# Mutating a nanobody against a bacterial four-helix bundle protein

The target was a bacterial four-helix bundle protein: MYDLEQRTLEFTKKINRYVSSLPKNISNMENGKQLIRSGGSVGANYREANDNLGKNDFLMRIKISRKEAKETIFWLELTEPLQENIPIKQNLLQEAEELMKIFSAILKNSK

The starting binder was a nanobody, numbered sequentially along its chain: QLQLVESGGGLVQPGGSLRLSCEASGFTVRNYDIYWYRQAPGKQRELVAFILINGAIYYADSVKGRFTISRDNAKNTVYLQMNSLRPEDTAIYYCAKSASGSSTGLLYWGKGTPVTVSS

In silico complex, binder last:
Amino acid sequence: MYDLEQRTLEFTKKINRYVSSLPKNISNMENGKQLIRSGGSVGANYREANDNLGKNDFLMRIKISRKEAKETIFWLELTEPLQENIPIKQNLLQEAEELMKIFSAILKNSK
Amino acid sequence: QLQLVESGGGLVQPGGSLRLSCEASGFTVRNYDIYWYRQAPGKQRELVAFILINGAIYYADSVKGRFTISRDNAKNTVYLQMNSLRPEDTAIYYCAKSASGSSTGLLYWGKGTPVTVSS
Repeated sequence: MYDLEQRTLEFTKKINRYVSSLPKNISNMENGKQLIRSGGSVGANYREANDNLGKNDFLMRIKISRKEAKETIFWLELTEPLQENIPIKQNLLQEAEELMKIFSAILKNSK
Repeated sequence: QLQLVESGGGLVQPGGSLRLSCEASGFTVRNYDIYWYRQAPGKQRELVAFILINGAIYYADSVKGRFTISRDNAKNTVYLQMNSLRPEDTAIYYCAKSASGSSTGLLYWGKGTPVTVSS
């Protein structure tokens, strides 16, 4: 049950390192702040889901984690990394999309 | 020692079938989310299917209806049944699990099993 807690934690760590690597211009600084917030919220809400107050709370927290993963895609796409870090951006985009699929599967199975 | 060993790959004609196996050792497969990925030459690895601890299942749109994932807890193995294979399914197939506690990566990967679909 806790494997996804580790996966989302590693996702957040990689986002933080990616944002630290961004060229410091106005758009990267502002979008990077949003990216750190949304990326961290994915795992934080998932951990809240695992400590839920009941089934409805669990489902709500999973929906929030999925929404934050979708928002993280948006902020990732707005960042402009150095050429050498474009593969890192693409890997993070892919991970966020996979996390959305995982959360959707949890919701579908948890009727 | 944690290990994931994929097997069952090979050469098959379009329309054929293969069953891939992902045998786990050093951990109980039921206690982890298990993912199948594939990587075609020159492309990024892509998620194909997964089965979560609670039994939730996902299939990529490109394989939905043709591939079936299943878990056999007695054999500590996850299967990927691949039917109606197409040349576009040609790739190295990997099973993976979430890293837990002892790994520096996002996922713990097997070595992969190659699948070639050609006439």

All structures and mutation effects described here came from computational predictions, not measurements.

1. The first variant carried N54H, in the binder's CDR2 loop, where Asn54 only grazed target Asn109. The predicted result was enhanced binding relative to the starting design. His54 lay lightly against target Met1, Ile106 and Asn109, so its ring may have covered a little more of that surface. This variant became the reference, the best design so far and the base for further mutation.

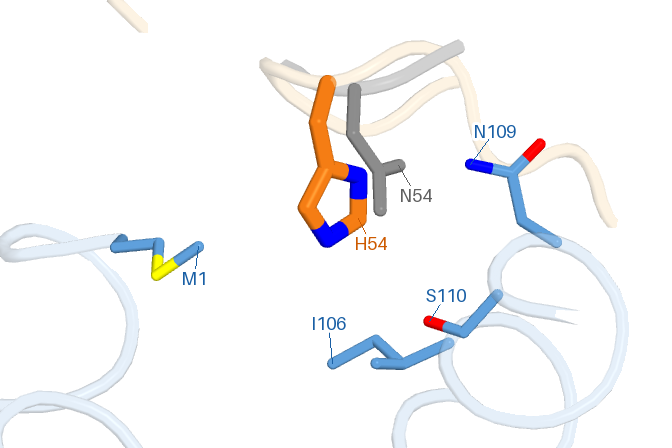
N54H beside target Met1, Ile106 and Asn109, with the old side chain gray, the new one orange and target residues blue. Throughout, dashed lines are the polar contacts of just the one model drawn; the text follows the consensus of the predictions, so the two can differ.

2. Y35R/L52Y replaced binder Tyr35, which hydrogen-bonded to target Arg7 and rested against Arg7 and Ile102, and binder Leu52, which contacted target Ile102 and Ile106. With both mutations in place, predicted affinity was far lower. No reliable binding orientation emerged. Arginine may have been repelled by target Arg7, or tyrosine may have been too large beside the isoleucines.

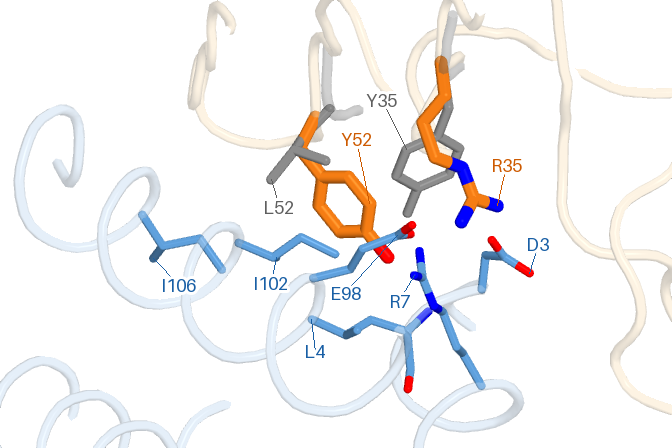
Y35R/L52Y with target Arg7, Glu98, Ile102 and Ile106.

3. L52I/S103L changed binder Leu52, against target Ile102 and Ile106, along with Ser103 in CDR3, which had no consistent contact. Computed affinity fell relative to the reference. Ile52 kept target Ile106 but lost Ile102, and Leu103 found no partner. Added packing elsewhere, on target Tyr2 and Asp3, did not compensate. Isoleucine branches closer to the backbone than leucine, which probably made it a poorer fit.

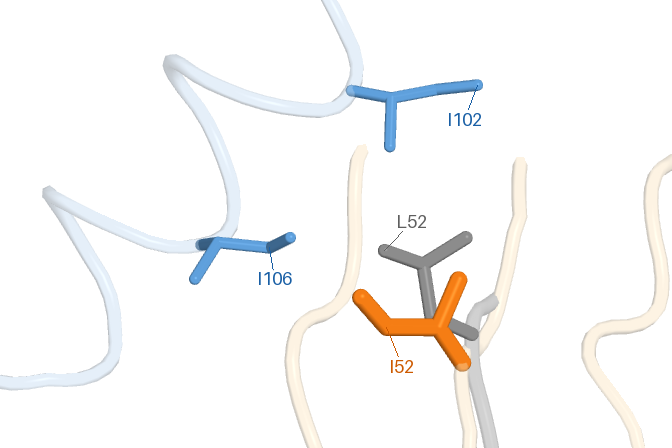
L52I beside target Ile102 and Ile106.

4. Y58F removed the hydroxyl from binder Tyr58, a CDR2 residue lying against target Lys101. What followed was a large impairment of predicted binding. The nanobody docked differently, with Phe58 on target Ile102 and Ala105. The hydroxyl may have helped hold the ring beside the charged lysine, whereas a wholly nonpolar ring preferred the hydrophobic surface nearby.

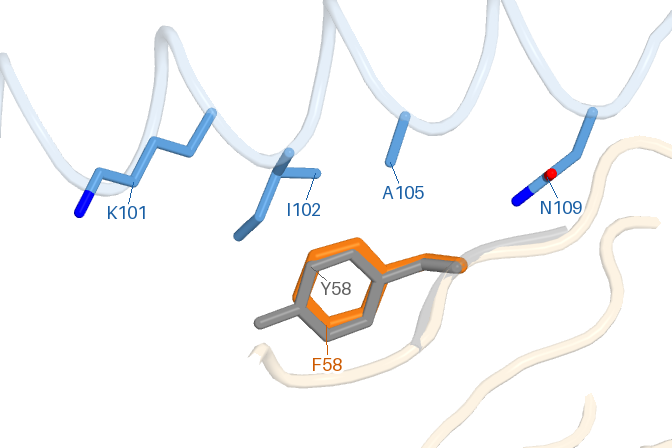
Y58F near target Lys101, Ile102 and Ala105, with the old binder laid onto the new pose.

5. L52F/S100G altered binder Leu52, the partner of target Ile102 and Ile106, and CDR3 Ser100, which brushed target Gln6. Once these were in the sequence, modelled affinity was much lower. The complex could not be predicted with confidence. A rigid ring at position 52 may have crowded the target helix, although glycine could also have loosened CDR3.

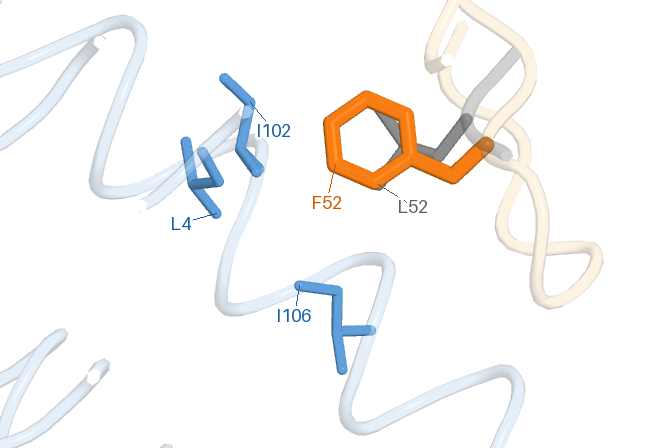
L52F with target Leu4, Ile102 and Ile106.

6. S100D/L106R put charges into CDR3, where Ser100 lightly touched target Gln6 and Leu106 lightly touched target Lys14. Predicted affinity fell far below that of the reference. Asp100 only grazed target Asp3, while Arg106 sat near the likewise positive Lys14. The binder shifted, losing a backbone hydrogen bond with target Asp3 and packing on target Arg7. Charge repulsion was a plausible cause.

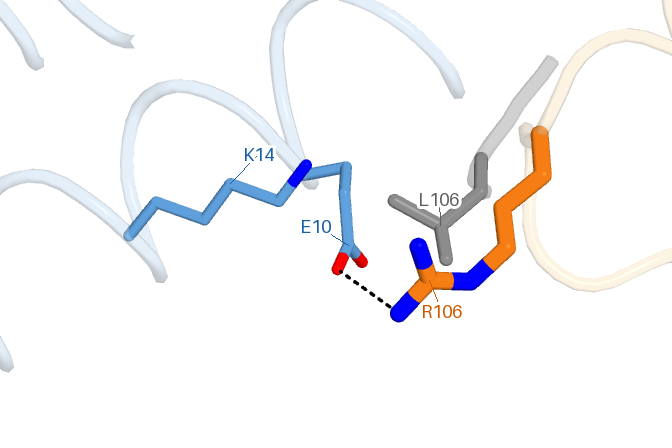
L106R beside target Glu10 and Lys14.

7. F50Y/H54F changed binder Phe50, seated on target Lys101, Ile102 and Ala105, and binder His54, in faint contact with target Met1, Ile106 and Asn109. Binding was predicted to be severely impaired. No dependable pose was found. A hydroxyl at position 50 might have been costly to bury against a largely nonpolar patch, but its effect could not be separated from that of H54F.

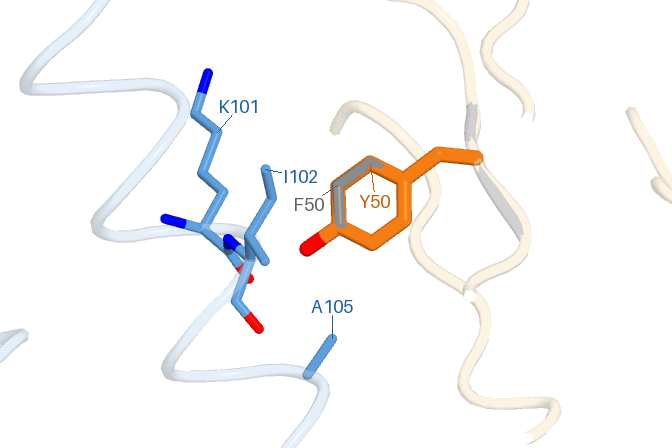
F50Y near target Lys101, Ile102 and Ala105, with the variant laid onto the reference pose.

8. D33N/L107W replaced Asp33 in CDR1, which made a backbone hydrogen bond with target Asp3, and Leu107 in CDR3, which leaned on target Arg7. With this pair, computed affinity was higher. Asn33 kept the bond and also packed against Asp3, while binder Ser98 lost its packing there. Trp107 stayed on Arg7. Removing a negative charge beside an aspartate may have helped, as may laying a broad aromatic ring against an arginine. The variant became the reference, now carrying D33N/N54H/L107W.

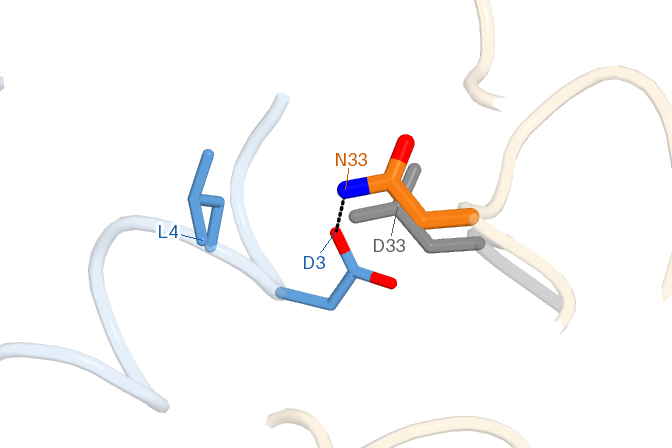
D33N beside target Asp3 and Leu4.

9. Y58P substituted proline for binder Tyr58, which rested on target Lys101. Expected affinity dropped steeply against the new reference. The nanobody could not be placed reliably on the target. Proline lacks both the aromatic ring and a backbone amide hydrogen, so it probably gave up the lysine contact and may have distorted the strand.

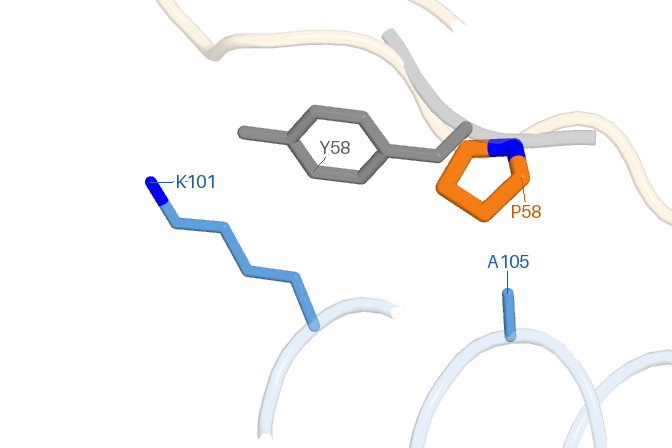
Y58P near target Lys101 and Ala105, with the variant laid onto the reference pose.

10. I53W/H54N changed the CDR2 neighbors Ile53 and His54, both of which packed against target Met1 in the reference. The predicted consequence was enhanced binding. Trp53 spanned target Met1 and Ile106, and the restored Asn54 made a backbone hydrogen bond with target Asn109. Binder Leu52 also regained target Ile102, and binder Tyr58 hydrogen-bonded to target Lys101. The larger ring plausibly filled out the hydrophobic patch and settled the loop, though the asparagine may have shared in the gain. This variant became the reference.

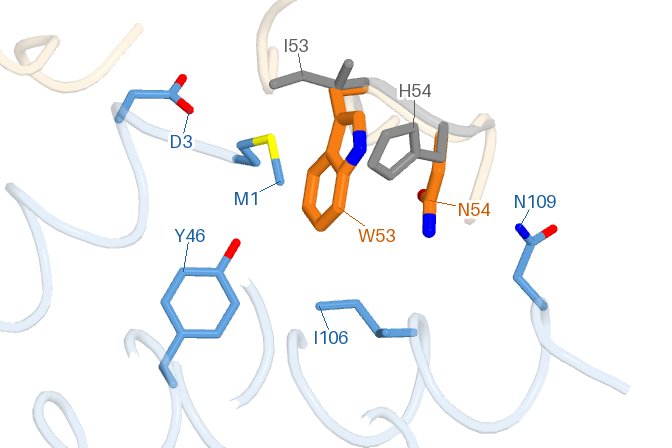
I53W/H54N with target Met1, Ile106 and Asn109.

11. Y32R/G101Y altered CDR1 Tyr32, which skimmed target Asp3, and CDR3 Gly101, which skimmed target Gln6. With these mutations, predicted affinity was essentially unchanged, and the reference was kept. Arg32 remained marginal, Tyr101 lay against target Tyr2, and target Asp3 gained a salt bridge from binder Lys97 and a hydrogen bond from binder Ser100. The contacts did not explain the lack of improvement.

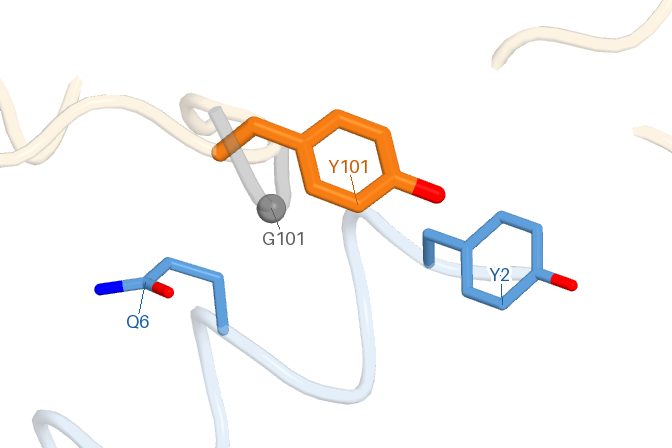
G101Y beside target Tyr2 and Gln6.

12. L52W/Y58E replaced binder Leu52, on target Ile102 and Ile106, and binder Tyr58, which both packed against and hydrogen-bonded to target Lys101. Modelled affinity fell sharply relative to the reference. There was no trustworthy structure to inspect. Glutamate could in principle have paired with the lysine, but it offered no ring for packing, and tryptophan was probably too bulky at position 52.

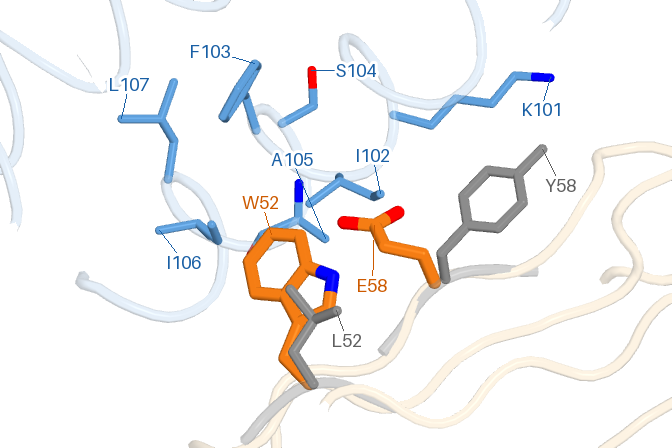
L52W/Y58E near target Lys101, Ile102 and Ile106, with the variant laid onto the reference pose.

13. F50L/G105L shrank binder Phe50, which covered target Lys101, Ile102 and Ala105, and enlarged binder Gly105, which scarcely reached target Gln6 and Glu10. A large loss of predicted binding followed. Leu50 held only Ile102, and binder Tyr35 and Trp53 lost their packing on target Ile102 and Ile106, respectively. In CDR3, Leu105 packed against target Gln6 and Arg7, and the loop gained hydrogen bonds to target Glu10. These additions apparently could not make up for a loosened hydrophobic center.

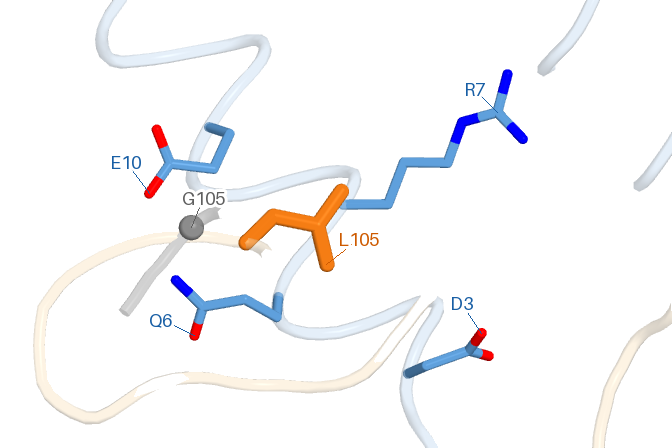
G105L with target Gln6, Arg7 and Glu10.

14. Y32G/K97R changed binder Tyr32 and Lys97, each in slight contact with target Asp3. Once both were introduced, computed affinity was about the same, so the reference stood. Gly32 still grazed Asp3, and Arg97 formed a salt bridge with it. The tyrosine ring seemed dispensable, and the bridge may have done little more than repay the cost of displacing water, although opposing effects could have cancelled.

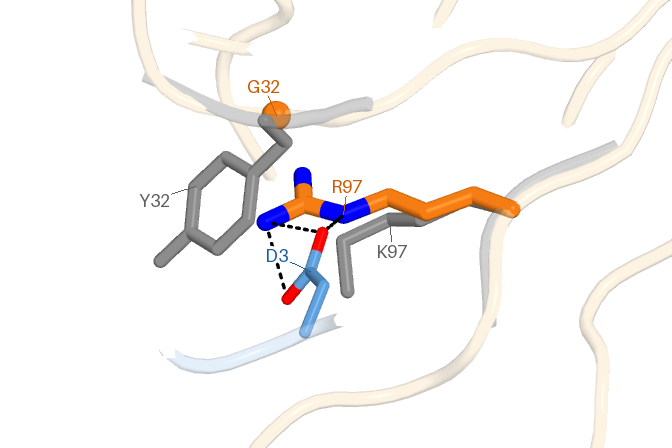
Y32G/K97R beside target Asp3.

15. A56H enlarged Ala56 in CDR2, which nestled against target Ala105 and Asn109. Compared with the reference, predicted affinity fell a long way. His56 hydrogen-bonded to the backbone of Ala105 and contacted target Ala105, Ile106 and Asn109. However, binder Trp53 lost Ile106, and binder Asn54 lost its backbone bond with Asn109. The histidine probably made its own contacts at the expense of more valuable ones.

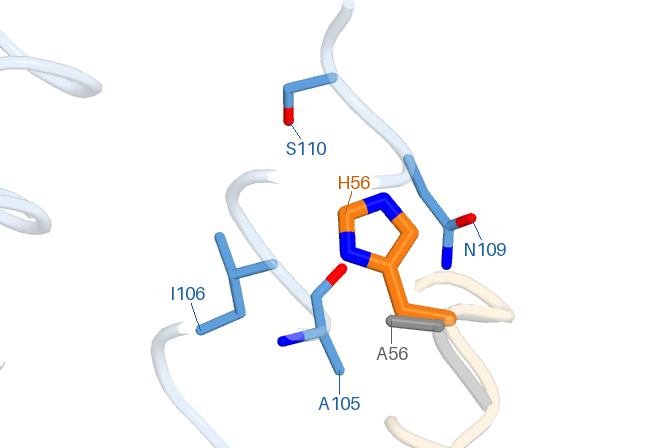
A56H with target Ala105, Ile106 and Asn109.

16. W53I/W107L restored the starting residues in place of binder Trp53, on target Met1 and Ile106, and binder Trp107, on target Arg7. The modelled effect on binding was a severe impairment. Ile53 only brushed target Met1 and Asp3, and Leu107 hardly reached Arg7. This suggested that at least one tryptophan supplied important packing that a smaller side chain could not match.

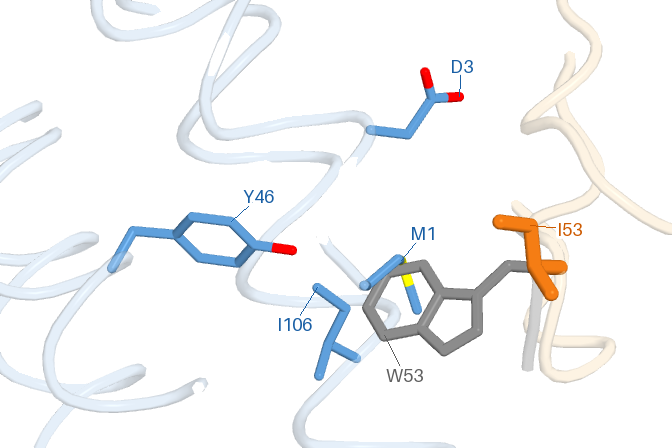
W53I with target Met1, Asp3 and Ile106.

17. N33Y/A56L replaced binder Asn33, which had packing and a backbone hydrogen bond with target Asp3, and binder Ala56, which sat on target Ala105 and Asn109. With these in the sequence, expected affinity was far lower. The prediction gave no convincing arrangement of the chains. Crowding at position 56 would have been consistent with A56H, though tyrosine at position 33 might also have fitted poorly.

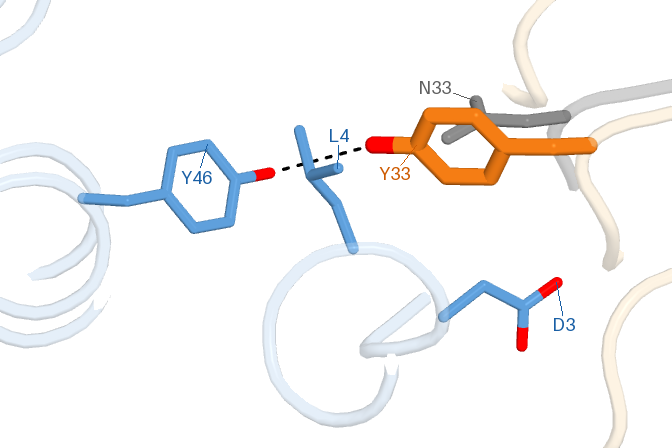
N33Y with target Asp3, Leu4 and Tyr46.

18. L52F/Y58H changed binder Leu52, against target Ile102 and Ile106, and binder Tyr58, the partner of target Lys101. Predicted affinity again dropped far below that of the reference. The binding geometry was too uncertain to interpret. Phenylalanine may have been too large for the leucine's space, and histidine too short to reproduce the tyrosine's contacts.

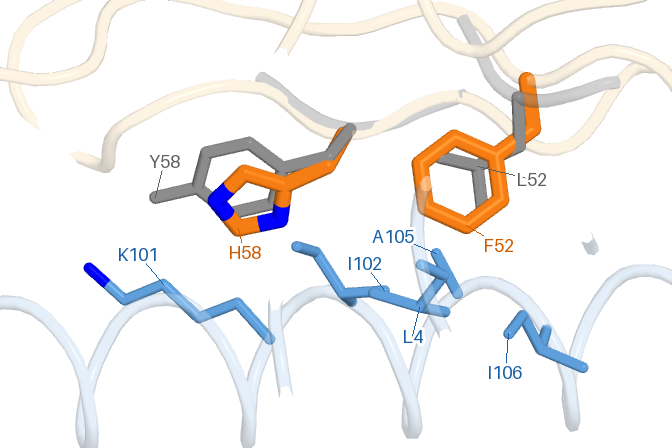
L52F/Y58H with target Lys101, Ile102, Ala105 and Ile106.

The best design overall was variant 10, which differed from the start by D33N/I53W/L107W. Its interface was modelled with confidence, and its predicted binding was far better than that of the starting nanobody.

Its sequence was: QLQLVESGGGLVQPGGSLRLSCEASGFTVRNYNIYWYRQAPGKQRELVAFILWNGAIYYADSVKGRFTISRDNAKNTVYLQMNSLRPEDTAIYYCAKSASGSSTGLWYWGKGTPVTVSS

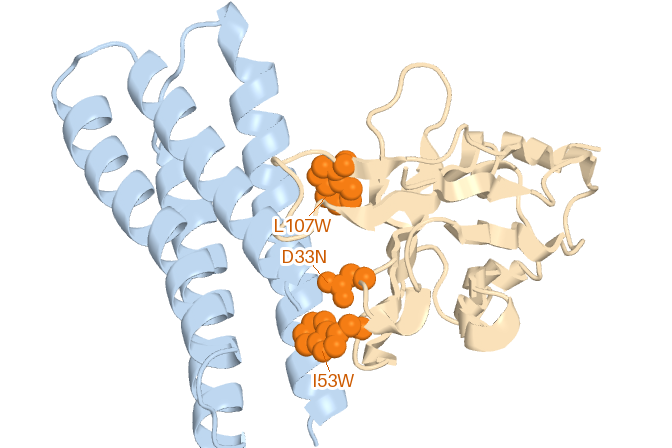
The whole final complex, with the target pale blue, the binder pale orange and side chains that differ from the start as orange spheres.

The predictions favored a closely fitted CDR2 over target Lys101, Ile102, Ala105 and Ile106. On the binder, this meant a nonpolar ring at Phe50, a medium aliphatic side chain at Leu52, a small one at Ala56 and a hydroxyl-bearing ring at Tyr58. Every variant that altered one of these fared worse, although only positions 56 and 58 were tested alone. Beside them, the preferred design extended the broad ring of Trp53 over target Met1 and Ile106, with binder Asn54 bonding to target Asn109.

Around the target's charged residues, the predictions favored neutral Asn33 beside target Asp3, and aromatic Tyr35 and Trp107 against target Arg7. The framework also made contacts that no mutation tested: binder Tyr37 and Leu47 met target Glu98, and binder Arg45 made a backbone hydrogen bond with target Gln94.

The predictions argued against extra bulk at binder positions 52 and 56, replacement of Phe50 or Tyr58, and positive charges facing target Arg7 or Lys14. Binder position 32 appeared tolerant, and variants with a new salt bridge to target Asp3 brought no net gain. Added contacts were favored only when the CDR2 packing on the target's hydrophobic patch stayed in place.